# Mutating a nanobody against an Hpt domain-containing protein

The target is an Hpt domain-containing protein from Gammaproteobacteria.

Target sequence: MNNIDMRALDQLQELIGGDKETLHELIATFLEEGTDIVADMQTALPDSDVDLLRRSAHSLKSSAQDFGAVKLSSLCAALESRCRTEWPDEAAEQVSMVAESFESARDSLSSYLSNNSSE

Starting nanobody, numbered sequentially along the chain: QVKLEESGGGLVQAGGSLRLSCAASERTEDIEAMAWFRQAPGAEREFVAVITFLRGNTYYADSVKGRFTISRDNAKVTVYLQMNNLKREDTAVYFCAVSDSSILPVLDSYMKYWGQGTQVTVSS

Structure prediction before any mutation:
Amino acid sequence: MNNIDMRALDQLQELIGGDKETLHELIATFLEEGTDIVADMQTALPDSDVDLLRRSAHSLKSSAQDFGAVKLSSLCAALESRCRTEWPDEAAEQVSMVAESFESARDSLSSYLSNNSSE
Amino acid sequence: QVKLEESGGGLVQAGGSLRLSCAASERTEDIEAMAWFRQAPGAEREFVAVITFLRGNTYYADSVKGRFTISRDNAKVTVYLQMNNLKREDTAVYFCAVSDSSILPVLDSYMKYWGQGTQVTVSS
């Protein structure tokens, strides 16, 4: 769980009144939407679609921060920043790093869901 | 700071239709979703519908699914709520809200800016 700041999950749970089931639904939604966002980033690569890449990075940065995926959020912030002026020279490598960090966050949050589902 | 203006509310007979509009004061990159909530007198504010700006995904509360349609104007930061087959229980103040997160399900605590609200009253 080192890749997830548990304080963020605690804060989110408090915002929703301590409702564990709702927290689990939010996590599941994040994982589903995040998968689609990473796919959009990968789609942006062959066309050098800097607007799609930038917007995708912005969206994932924001949602990753909400769920305590600090490394993922930082990688998305860096990618977003590089996309503000022109297509980043290392876009494919940066997208690969984002995808890898998202996979790591997904594994940790999935374990969280399994470990906290009535136990 | 984003300011939101709702319009299109009013009095309508049951079975009728209304279309609400919500315009944001400016286009910014930090708007990821726009949503409608409603609050009947004495009730908690409840989610109605949301549309995300990146992918255009829409989600609806069960109570309005099939009757309400949220849409957006690609040229402006404007969303619409088409409300068909209106019922008395749809009577409420309808609020537009925006979020800088595309995460769903839709909690009002995720909304960053709120409009002033527009009254919808459905008569028998």

All structures and effects on binding described here are a model's predictions, and none has been measured.

1. What do R55Y and Y59T in the binder's CDR2, with Y110H in CDR3, do to the starting design? Predicted binding is reduced. Neither version can be placed reliably on the target, so there are no contacts to explain the difference, and the starting design is kept.

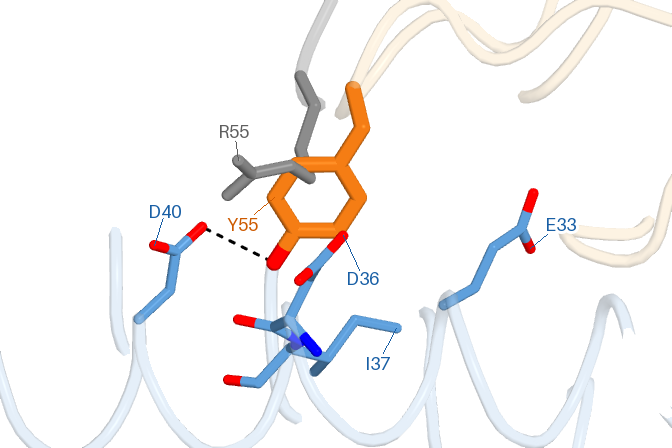
Binder mutation R55Y near target E33, D36, I37 and D40, with the old side chain gray, the new one orange and target residues blue. Here and below, any dashes link polar atoms that lie close in one sampled model; the description keeps to bonds found in a majority of the models.

2. How does the starting design respond to E29N in CDR1 with L54D and N57R in CDR2? The set is predicted to be deleterious and is dropped. All three mutations alter charge, but the binding position remains uncertain, leaving the cause unknown.

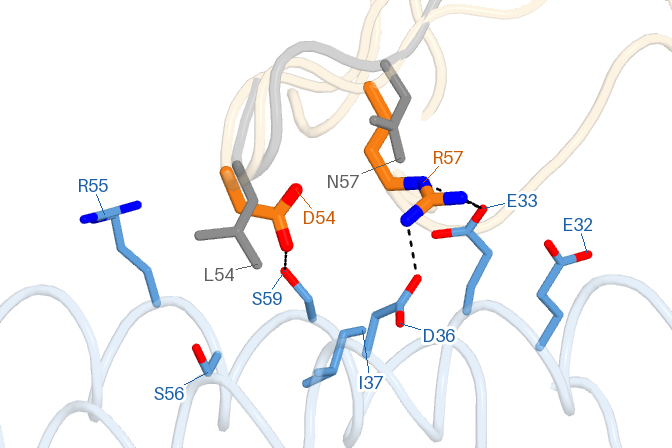
Binder mutations L54D and N57R near target E33, D36, I37 and R55.

3. What happens with N57S alone? Predicted binding is improved, and this becomes the best design so far. The nanobody now takes a definite position, with S57 hydrogen-bonding to target E33. A short, uncharged side chain whose hydroxyl can donate to a carboxylate probably suits this spot.

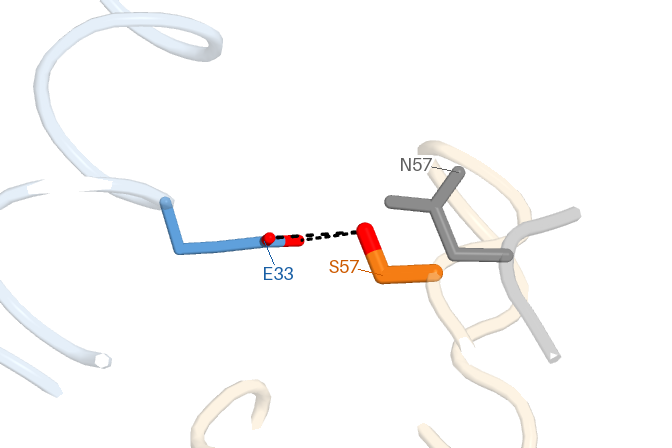
Binder mutation N57S beside target E33.

4. What is the effect of adding S102Y, I103L and L104V in CDR3? The variant is superior by the score, and all three are carried forward. S102 only grazed target S59 and S63, whereas Y102 packs against target E33, I37 and S59, hydrogen-bonds to E33 and makes a backbone hydrogen bond with S62. Residue 103 goes from target S63 and F67 to T29, F30, E33 and S63. Residue 104, once just brushing target L26, rests on D66 and F67. Tyrosine's broad ring and polar tip plausibly help, though the credit cannot be divided.

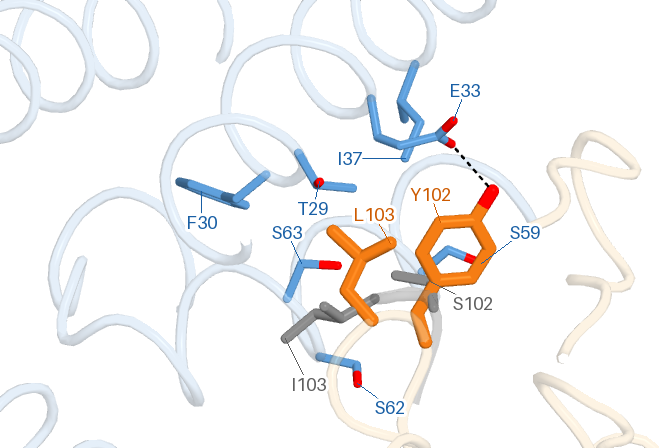
Binder mutations I103L and S102Y among target T29, F30, E33, I37, S59, S62 and S63.

5. How does L54F in CDR2 fare? It is predicted to be strongly deleterious and is not kept. L54 nestles against target I37, R55, S56 and S59, but with phenylalanine the nanobody has no reliable placement. Both residues are hydrophobic, so the ring's size or shape is the likely difficulty.

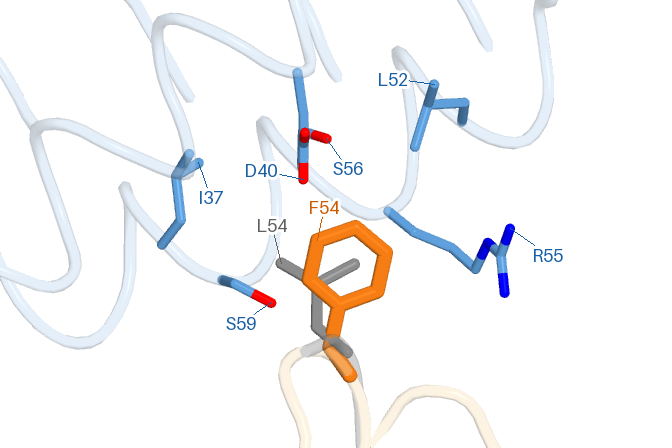
Binder mutation L54F near target I37, R55, S56 and S59.

6. What follows from I31F in CDR1 with L103M and D108K in CDR3? Predicted binding is improved, and the three join the best design so far. Residue 103 leaves target T29, F30, E33 and S63 for L12, L26, D66 and F67, while binder V104 gives up F67. Flexible methionine may fit this largely hydrophobic patch well. Residues 31 and 108 make no lasting target contact before or after, but indirect contributions cannot be excluded.

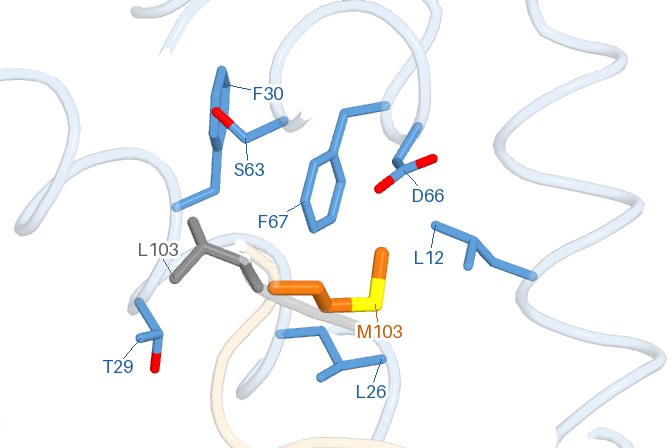
Binder mutation L103M among target L12, L26, T29, F30, S63, D66 and F67.

7. What does L54F do in this updated background? The variant is far inferior by the score, so leucine stays. The ring keeps contact with target R55 and S56 but trades I37 for L52. Binder R27 also comes close to the like-charged target R55, and binder Y110 loses target L15. The bulkier residue seems to disturb the fit well beyond its own site.

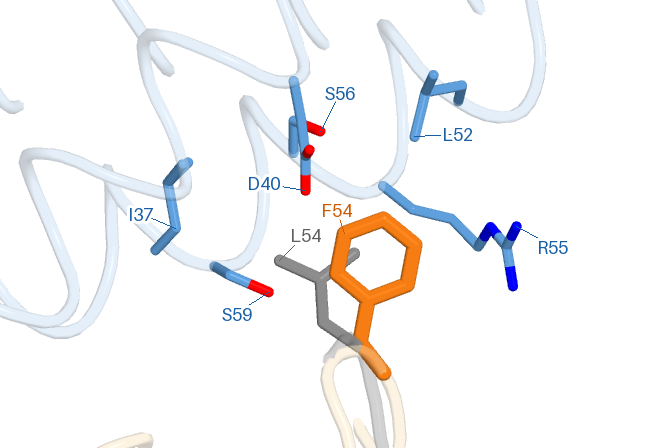
Binder mutation L54F near target I37, L52, R55 and S56.

8. Where do R55Q in CDR2, and Y102F and L107D in CDR3, take the design? Predicted binding is greatly reduced, and they are discarded. The variant has no dependable position on the target. Glutamine lacks the charge behind binder R55's salt bridges to target D36 and D40, phenylalanine lacks a hydroxyl to offer target E33, and aspartate puts a charge where L107 lay against target I16. Any of these could be responsible.

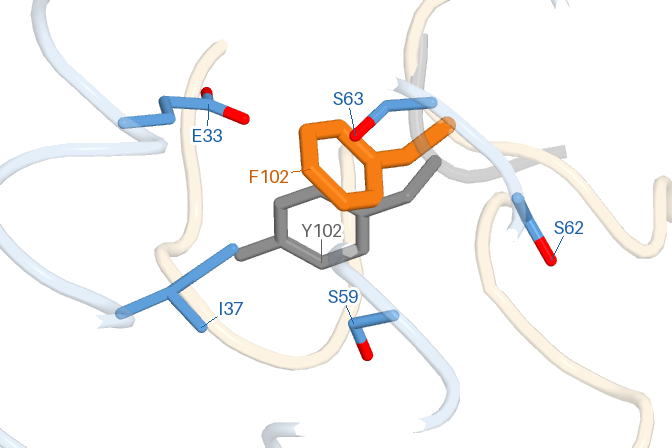
Binder mutation Y102F near target E33, I37, S59, S62 and S63.

9. What comes of lengthening an acidic CDR3 side chain with D100E? It is predicted to be beneficial and is carried forward. Both residues merely skim target S62, so their own contacts do not explain the gain. Binder D30 acquires a hydrogen bond to target H58, which suggests an indirect adjustment of the loops.

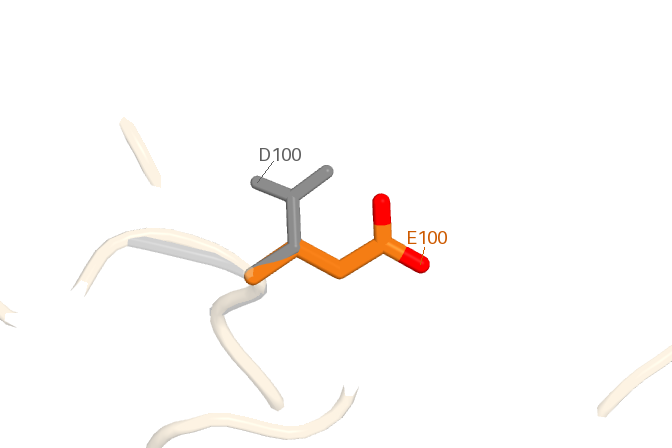
Binder mutation D100E, with no target residue close enough to be drawn.

10. How do T28N and E29D in CDR1 perform with S101G in CDR3? The variant is inferior by the score and is set aside. Residue 28 stays clear of the target, while residue 29 goes from grazing target R54 and H58 to a salt bridge with R54. However, glycine forfeits S101's hydrogen bond to target D66 and only brushes S62. Binder D30 loses target H58, and M103 slides from target L12 and L26 toward T29, F30 and E33. These losses apparently outweigh the new ion pair.

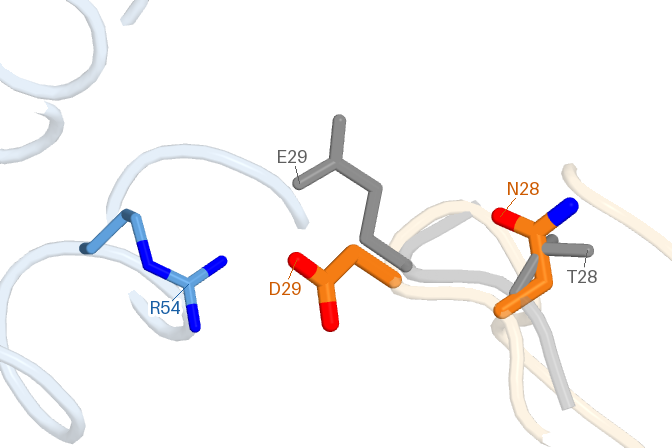
Binder mutations E29D and T28N, shown with target R54.

11. What results from L54K and Y59H in CDR2 with P105L in CDR3? Predicted binding falls sharply, and none is retained. K54 forms a salt bridge with target D40 but keeps only I37 of leucine's partners. Y59 lay against target T29 and E33 and hydrogen-bonded to E33, whereas H59 bonds to T29. L105 keeps target L26 but loses proline's contact with E25. The nanobody shifts: its E29 pairs with target R54 and its T52 engages target E33, but Y102 loses both hydrogen bonds and V104 leaves target T29. The new polar contacts seem a poor exchange for the earlier fit.

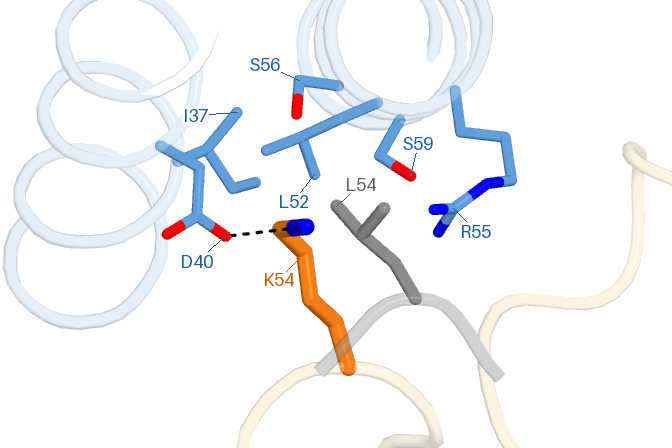
Binder mutation L54K near target I37, D40, R55, S56 and S59.

12. What does S101N in CDR3 do on its own? Predicted binding is essentially unchanged, and serine is kept. Asparagine preserves the hydrogen bond to target D66, although binder Y110 loses contact with target L12. Either small polar donor appears adequate here.

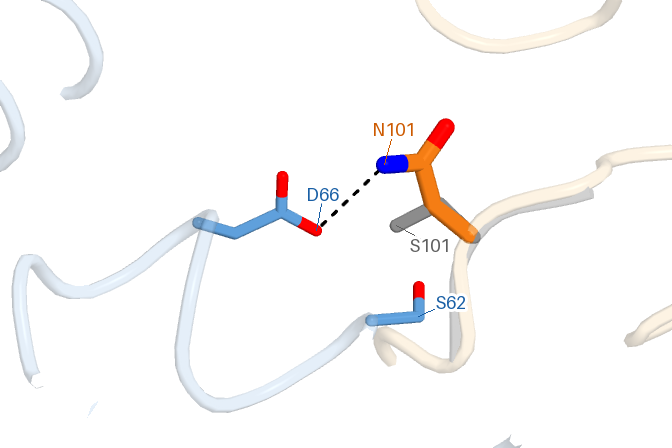
Binder mutation S101N beside target S62 and D66.

13. How does the design take Y59F in CDR2 with E100A and Y102R in CDR3? The combination is predicted to be severely deleterious and is rejected. No trustworthy binding position remains. E100 had little direct contact to lose, but both tyrosines had hydrogen-bonded to target E33. Removing one hydroxyl and the other's entire ring may dismantle that anchor, even though arginine could in principle pair with glutamate.

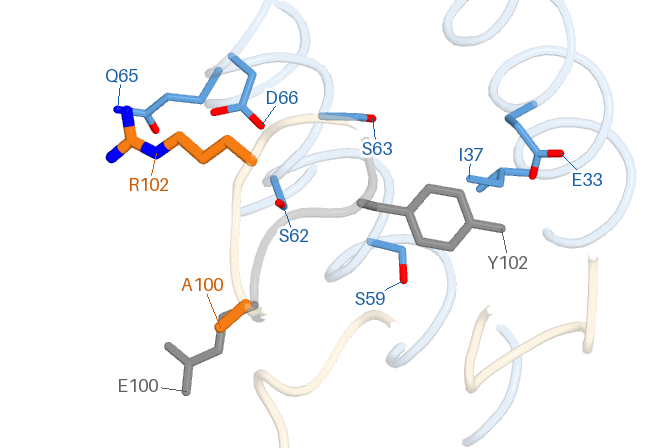
Binder mutations Y102R and E100A, overlaid on the earlier design's pose near target E33, I37, S59, S62 and D66.

14. What about Y102G, V104L and P105A, all in CDR3? The variant is much inferior by the score, leaving the best design so far in place. G102 and A105 make no persistent target contacts, so tyrosine's network and proline's packing on target E25 and L26 both disappear. Residue 104 moves from target T29 to L12, L26, D66 and F67, while binder M103 leaves L12, L26 and D66 for F30, E33 and S63. Refilling the hydrophobic patch evidently does not make up for the losses.

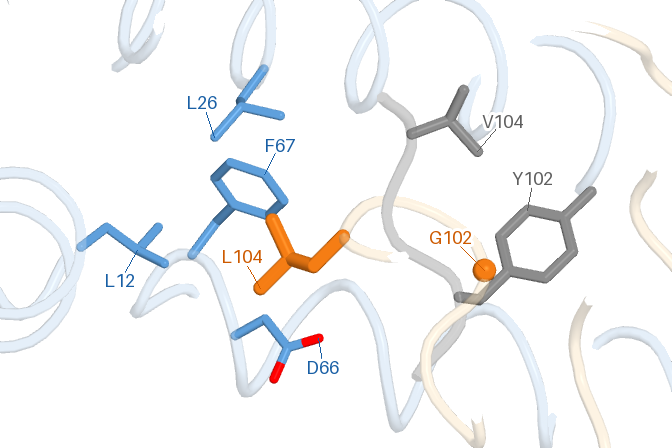
Binder mutations V104L and Y102G, with the old binder overlaid on the new pose near target L12, L26, D66 and F67.

15. What is the outcome of R55Y and S57K in CDR2 with Y102L in CDR3? Predicted binding is greatly reduced, and the set is dropped. The nanobody can no longer be placed with confidence. Tyrosine cannot reproduce binder R55's salt bridges to target D36 and D40, and both the serine and the tyrosine that bonded to target E33 are gone. Their separate costs are unknown.

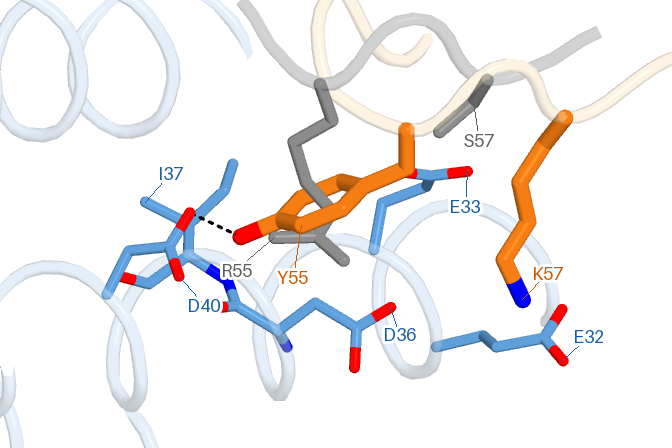
Binder mutations R55Y and S57K near target E33, D36, I37 and D40.

16. How do E29R in CDR1, and S57D and Y59R in CDR2, affect the design? Together they are predicted to be deleterious and are not adopted. R29 approaches target R84, and D57 sits against target E33 in place of serine's hydrogen bond, creating two probably repulsive pairs. R59 keeps target T29 but loses E33. Binder Y102 also loses E33 and its backbone bond to target S62. Binder M103 gains target F30, E33 and S63, apparently too little to compensate.

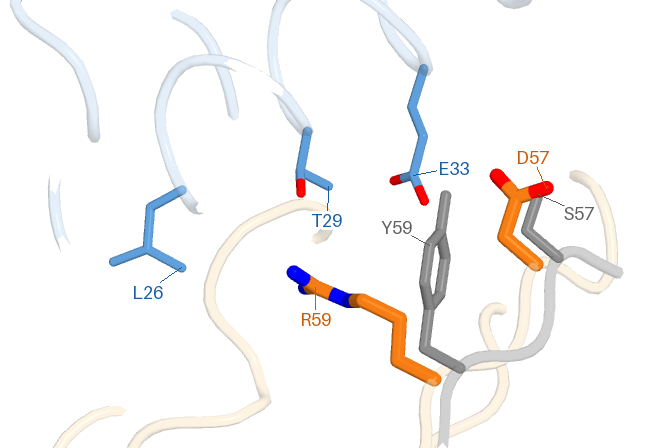
Binder mutations Y59R and S57D near target L26, T29 and E33.

The best design overall comes from step 9 and carries I31F, N57S, D100E, S102Y, L103M, L104V and D108K. It is far superior to the start by the score, with a confidently predicted interface.

Final sequence: QVKLEESGGGLVQAGGSLRLSCAASERTEDFEAMAWFRQAPGAEREFVAVITFLRGSTYYADSVKGRFTISRDNAKVTVYLQMNNLKREDTAVYFCAVSESYMVPVLKSYMKYWGQGTQVTVSS

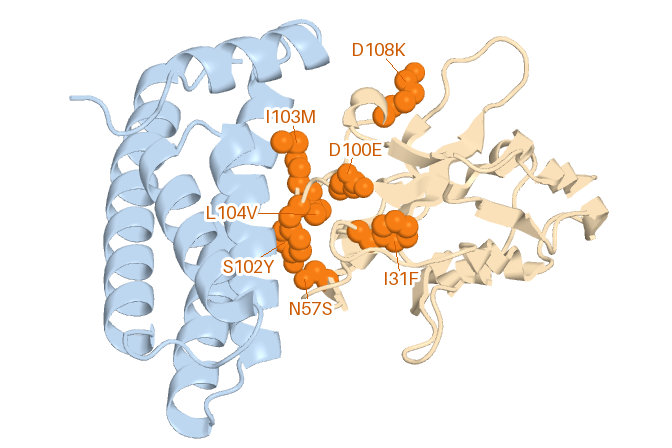
The final complex, with the target pale blue, the binder pale orange and side chains that differ from the start as orange spheres.

On this helical surface, the predictions favor uncharged hydroxyl donors around target E33, supplied by binder S57, Y59 and Y102. They also favor leucine at binder 54, against target I37, and arginine at binder 55, facing target D36 and D40. Nonpolar CDR3 side chains cover the neighboring surface: M103 on target L12, L26 and F67, V104 on T29, P105 on L26, L107 on I16, and Y110 on L12 and L15. Serine or asparagine at binder 101 serves target D66, and glutamate is preferred to aspartate at binder 100. Binder D30 and E32 add hydrogen bonds to target H58 and S59.

The clearest thing to avoid is phenylalanine at binder 54. The predictions also disfavor replacing binder R55, Y59 or Y102, placing like charges together, and trading established contacts for a new salt bridge, though those lessons rest on mutations made in groups.